# A nanobody on the helical face of a tautomerase-like protein

The nanobody covered a mostly helical patch of its target, a bacterial 4-oxalocrotonate tautomerase-like domain-containing protein, where acidic and basic side chains lay among nonpolar ones. Nothing was measured: all structures and effects here came from structure prediction.

Target: MPMIDVYATAGTFTDPHGLARSLADAVMAVEQVPDIAMFRKNTAAFVHELPSGAISNVDGDRDYVRVQVLTNAGALDRGKQIEVVRQLTDLIAEAGVPAERVWVLLTEAPEGGWGLEGHAHTNAELVAAARAELSAHRADAGR

Starting nanobody: EVQLVESGGGLVQAGGSLRLSCVASGITLGNNRLAWYRQPPGNERDWVATIFRDLTYYADSVKGRFTVSRDNAKNTLYLQMNSLEPEDTATYYCWDARNDIWGQGTLVTVSS

Here is the predicted structure of the unmutated complex.
């Protein structure tokens, strides 16, 4: 259920919504979670369009894109971290930004710090909720 | 107008192989998140395999036996099923997860 934040100068992307949807798809695919509504609804990306000149590295370069991925604690093992960075870099590059100007940074919420619908969920609570949805879906679909 | 059509199902003996096809019309599959599901007789649909771009993932019960792939030139999703077991008997469905579109299914029967 990651949250993805993209920071780029306004006008960098011709289809920001289409890009956001593709980034969310990519992270969900890398996680390999069941394709249920709970995960689809709560995996999202946000494109933050900044004014011209609001981005700089130490050398004063302006044309960078930063992607921040926030996950639950321990959601991505080392192989999945590598794959998220590759997939999101490639998607931004396909949208017209050279890969060498793309940063993909991964962060984790602390255990118990995942707030959905006013409840701060632990990983165990999220797994239990996902299993309950899978069980209800299986009972309905099997008839 | 928009549809997914599965084919390639049939009767096969245990240990055999089948290749399923899912042809899309009215949409382009492209790099969408696409999946195969199966519904065993009297049971719910179970996830089998997913492809997104160059990533592929499998349910534990089919890992090493099944391979999902796509051919964008033919707008077609494939499922290669090897070392089939009677427990693989099901109606197999393809799904464009991006657009939430299902095919009508193709029946696979694996006899012992």
């Amino acid at each position: 259920m990651p949250m993805i934040d993209v920071y780029a100068t306004a006008g960098t992307f011709t289809d920001p919504h289409g890009l956001a949807r593709s980034l969310a798809d990519a992270v969900m695919a890398v996680e390999q979670v069941p394709d249920i509504a709970m995960f689809r609804k709560n995996t999202a990306a946000f494109v933050h369009e900044l004014p011209s000149g609001a981005i700089s590295n130490v050398d004063g370069d302006r044309d960078y894109v930063r992607v921040q991925v926030l996950t639950n604690a321990g959601a991505l093992d080392r192989g999945k971290q590598i794959e998220v960075v590759r997939q999101l870099t490639d998607l931004i590059a396909e949208a017209g930004v050279p890969a060498e100007r793309v940063w993909v940074l991964l962060t984790e919420a602390p255990e118990g710090g995942w707030g959905l619908e006013g409840h701060a969920h632990t990983n165990a609570e999220l797994v239990a909720a996902a299993r309950a949805e899978l069980s209800a879906h299986r009972a309905d679909a099997g008839r | 107008e928009v549809q997914l059509v599965e084919s390639g199902g049939g009767l096969v003996q245990a240990g055999g192989s089948l290749r399923l096809s899912c042809v899309a019309s009215g949409i382009t599959l492209g790099n969408n998140r696409l999946a195969w599901y199966r519904q065993p007789p009297g049971n719910e649909r179970d996830w089998v395999a997913t492809i997104f771009r160059d990533l592929t993932y499998y349910a534990d019960s089919v890992k090493g036996r099944f391979t999902v792939s796509r051919d964008n030139a033919k707008n077609t999703l494939y499922l290669q099923m090897n070392s089939l077991e009677p427990e693989d008997t099901a109606t197999y469905y393809c799904w464009d997860a991006r657009n939430d579109i299902w095919g009508q299914g193709t029946l696979v029967t694996v006899s012992s």

Numbering is sequential along each chain, with no antibody scheme. Each variant was built on and compared with the incumbent, the best design so far.

## The arginines and their neighbours

In R53M+Y57F+R98Y, the binder gave up Arg53, which met target Gln87, Leu91 and Glu94; Tyr57, which lay against target Ala29 and Gln32; and Arg98, which touched target Arg21 and paired with Asp25. It ranked far worse. The model could not place it reliably, perhaps because two salt bridges went at once.

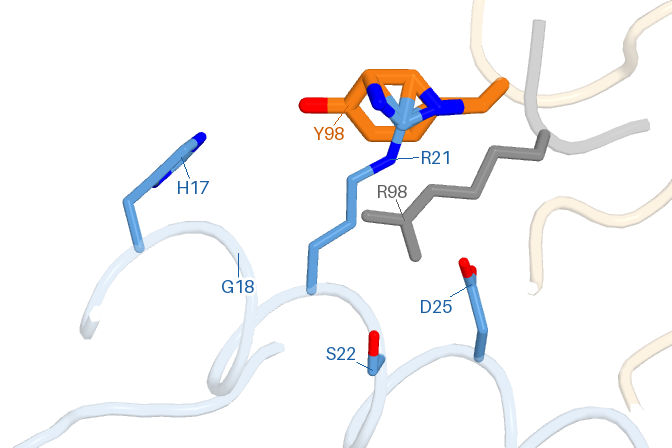
R98Y near target Arg21 and Asp25, with the old side chain gray, the new orange and target residues blue. Here and below, any dashes link polar atoms that lie close in one sampled model; only those that persist from model to model count as bonds in the text.

R33W+R53H+R98D replaced the same two arginines plus Arg33, the salt-bridge partner of target Asp25 and Asp35. This was a far poorer predicted binder, again without a dependable placement. Stripping positive charge from an acidic patch was the likely cause.

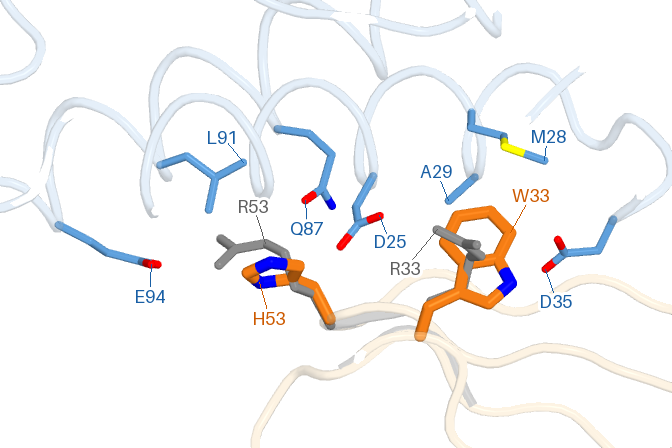
R33W and R53H overlaid on the earlier pose, near target Asp25, Asp35 and Glu94.

N32G+Y57L+R98K altered Asn32, which had no steady contact, along with Tyr57 and Arg98 at the sites just described. The variant ranked better and became the incumbent. Leu57 kept only target Gln32, Lys98 lost the Asp25 bridge, and the binder resettled with its Ala97 backbone hydrogen-bonded to target Arg40. That repositioning may have helped, but no single change could be credited.

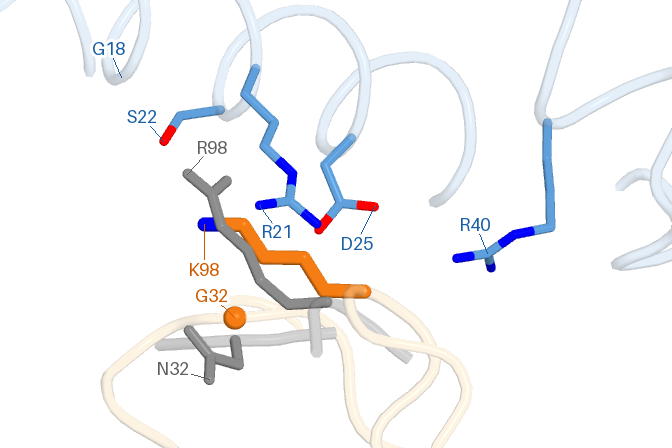
R98K and N32G, with target Arg21, Asp25 and Arg40.

R33K shortened a side chain that now rested against target Met28 and Ala29 as well as bridging both aspartates. It was predicted to bind more weakly. Lysine kept both bridges but lost Met28 and Ala29, and the binder moved, breaking its Glu44 contact with target Arg138. Charge alone seemed insufficient; arginine's broad, flat tip probably mattered too.

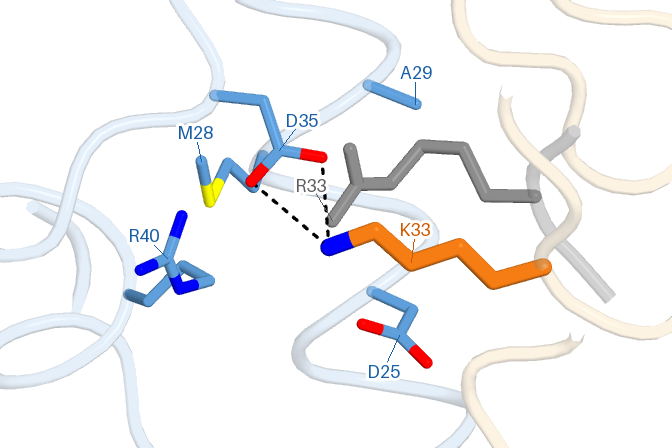
R33K among target Asp25, Met28, Ala29 and Asp35.

K98R reverted a lysine that touched target Arg21 and hydrogen-bonded to it through the backbone. The reversion was predicted to be helpful and was carried forward. Arg98 kept those contacts and regained the Asp25 salt bridge, which apparently outweighed the nearby positive charge of Arg21.

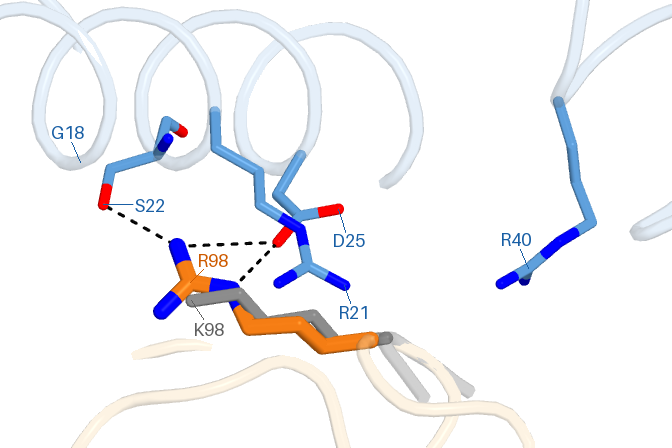
K98R beside target Arg21 and Asp25.

## The central helix and the Asp35–Arg40 edge

F52Q+L57N+A97L changed Phe52, which covered target Asp25, Ala26 and Ala29; Leu57, against target Gln32; and Ala97, bonded to target Arg40. It ranked far worse. In a displaced pose, Gln52 lost Ala26 and the Leu97 backbone bonded to target Arg21 instead. Asn57 gained a hydrogen bond to the target's Val33 backbone, but losing the ring or enlarging position 97 may have cost more.

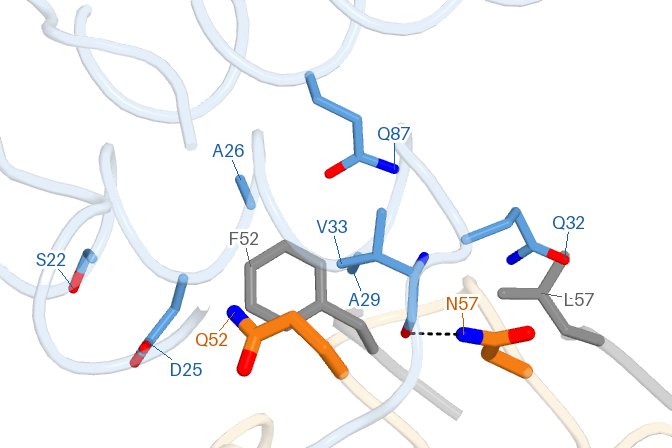
F52Q and L57N near target Ala26, Ala29, Gln32 and Val33.

L57T+A97S+D100M revisited Leu57 and Ala97, still at target Gln32 and Arg40, and replaced Asp100, which only grazed Arg40. Predicted to bind more tightly, it took over as incumbent. Thr57 stayed against Gln32, Ser97 added hydrogen bonds to target Asp35 and Arg40, Met100 lay along Arg40, and binder Trp95 gained a hydrogen bond to Asp35. This network plausibly explained the gain, although the changes were never separated.

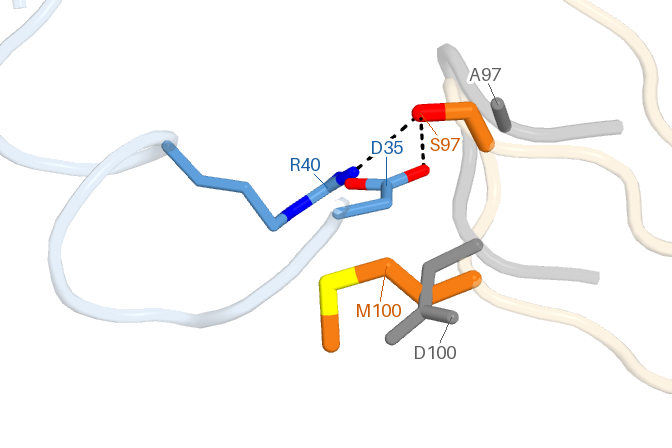
A97S and D100M with target Asp35 and Arg40.

R33N+T57L+R98W removed both arginines paired with target Asp25, and the threonine touching Gln32. The result was a poorer predicted binder. Leu57 kept Gln32, Asn33 hydrogen-bonded to Asp25, and Trp98 lay against target Arg21 and Asp25. These neutral contacts probably could not replace the salt bridges.

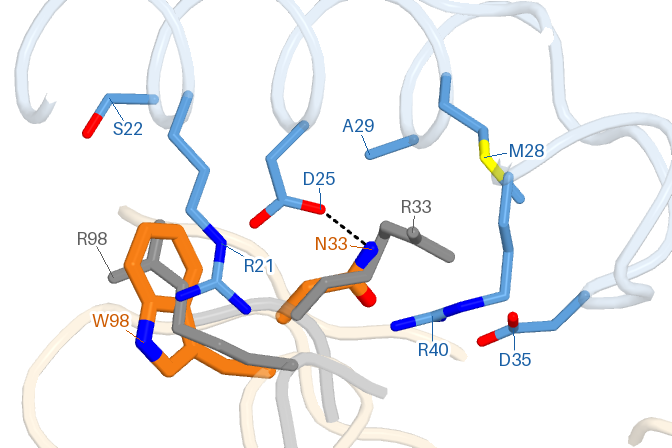
R98W and R33N near target Arg21, Asp25 and Asp35.

R33N+F52Y+R98K took out the same arginines and the phenylalanine over target Ala26 and Ala29. Binding was predicted to be far weaker. Tyr52 preserved the ring's contacts, but Asn33 only brushed Ala29 and Lys98 made no bridge to Asp25. Lost charge pairs were one likely cause, though the tyrosine could also have contributed.

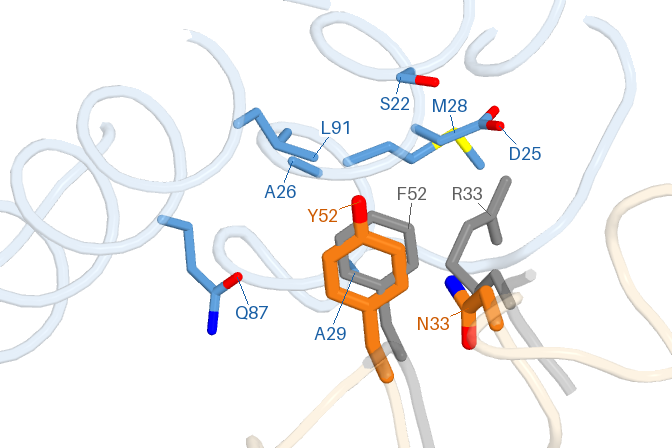
F52Y and R33N near target Asp25, Ala26 and Ala29.

S97D put an acid in place of the serine bonded to target Asp35 and Arg40. It was predicted to be very harmful. Asp97 paired with target Arg21 instead, and the binder shifted, pulling its Arg33 off target Asp25, Met28 and Ala29. Repulsion from Asp35 may have driven the move.

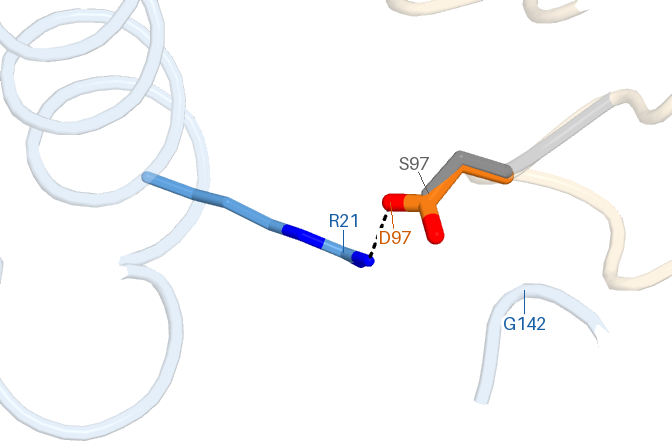
S97D near target Arg21, with the old binder overlaid on the new pose.

## CDR2 and the flanking CDR3 contacts

F52M+R53N+L55S replaced the ring on the target's central helix, the arginine paired with target Glu94, and Leu55, which nestled against target Ala29, Val30 and Glu83. It ranked far worse, and no reliable complex emerged. Losing nonpolar cover and a salt bridge together offered a plausible explanation.

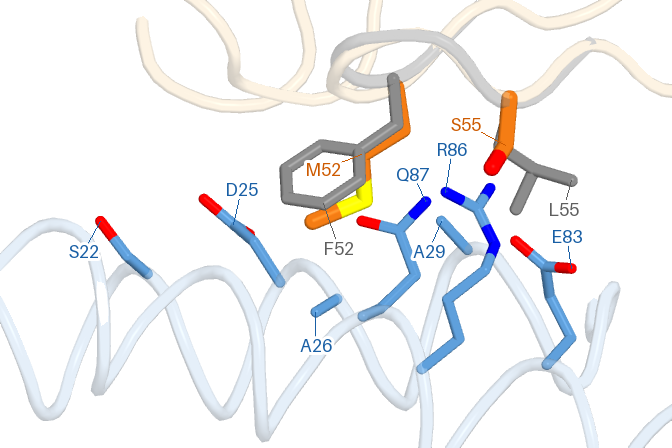
F52M and L55S overlaid on the earlier pose, near target Ala26, Ala29 and Glu83.

R53N+L55T+M100Y changed Arg53 and Leu55 at those same contacts, plus the methionine along target Arg40. It was a far poorer predicted binder with an uncertain placement. Keeping Phe52 was thus not enough, and the shorter CDR2 residues may have failed to reach their partners.

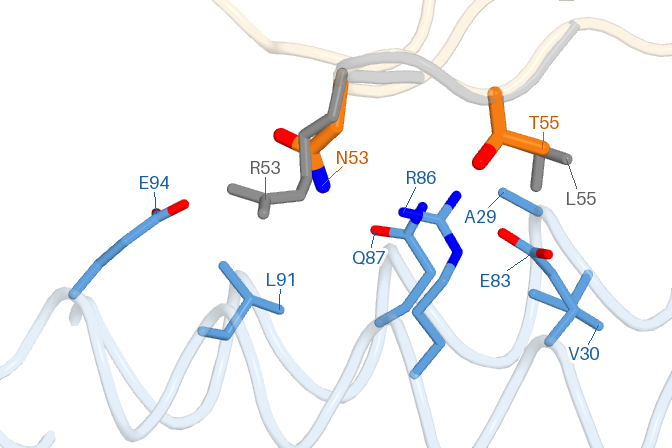
L55T and R53N overlaid on the earlier pose, near target Val30, Gln87 and Glu94.

R53E reversed the charge of the residue that hydrogen-bonded to target Gln87, touched Leu91 and paired with Glu94. This change alone was predicted to be very harmful. The model found no convincing pose, as with every replacement of Arg53. Glutamate would probably be repelled by target Glu94 and nearby Asp90.

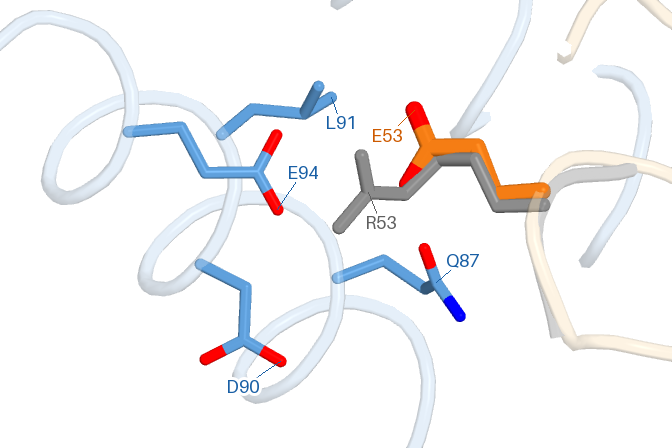
R53E overlaid on the earlier pose, near target Gln87, Asp90 and Glu94.

S97E swapped the serine linking target Asp35 and Arg40 for a longer acid. The variant was predicted to bind far more weakly. The binder moved, and Glu97 paired with the target's terminal Arg143. Both acids thus left the serine's site, suggesting that Arg40 could not offset Asp35.

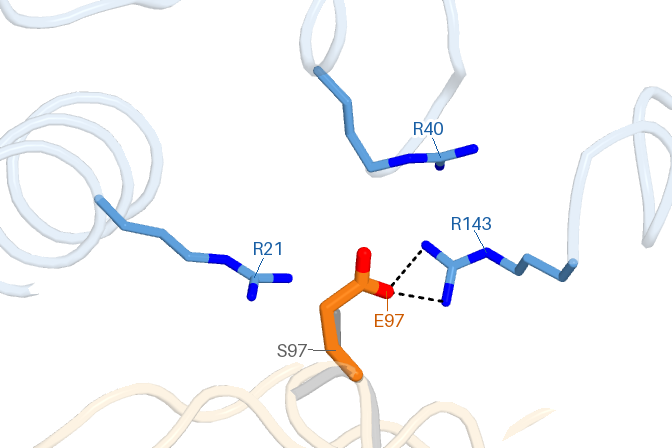
S97E with target Arg40 and Arg143, the old binder overlaid on the new pose.

F52Y added a hydroxyl to the ring over target Asp25, Ala26 and Ala29. It ranked far worse. Tyr52 kept those contacts and even hydrogen-bonded to the target's Ser22 backbone, so the contacts did not explain the drop.

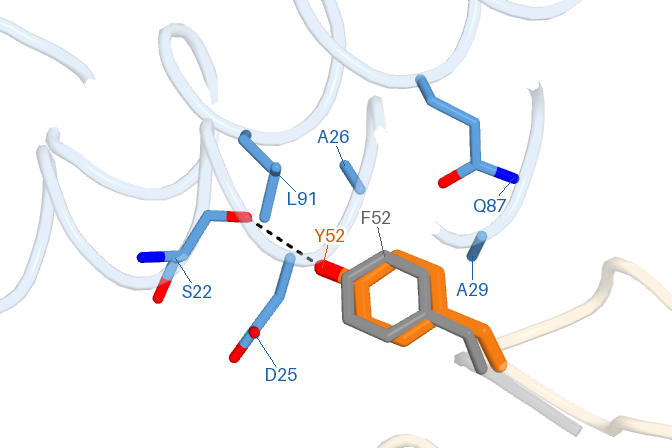
F52Y near target Ser22, Asp25, Ala26 and Ala29.

## The whole interface

The best design carried N32G+Y57T+A97S+D100M relative to the start. It ranked far better than the starting nanobody, with a confidently predicted interface.

Final nanobody: EVQLVESGGGLVQAGGSLRLSCVASGITLGNGRLAWYRQPPGNERDWVATIFRDLTTYADSVKGRFTVSRDNAKNTLYLQMNSLEPEDTATYYCWDSRNMIWGQGTLVTVSS

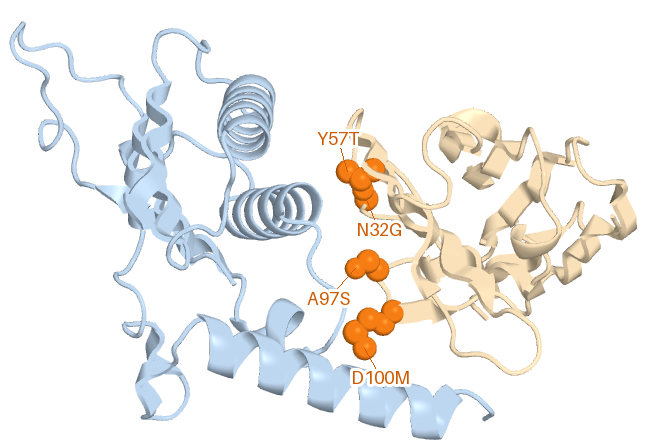
The final complex, target pale blue and binder pale orange, with changed side chains as orange spheres.

The predictions favored arginine at binder positions 33, 53 and 98, facing target Asp25, Asp35 and Glu94. They favored Phe52 over target Ala26 and Ala29, and a small, neutral Ser97 between target Asp35 and Arg40. Nonpolar Leu55 and Met100 and compact Thr57 also fitted, though they were only tested in combinations.

The predictions argued against acids at 53 or 97, lysine at 33 or 98, and tyrosine at 52, even where the substitution looked conservative or made a new bond.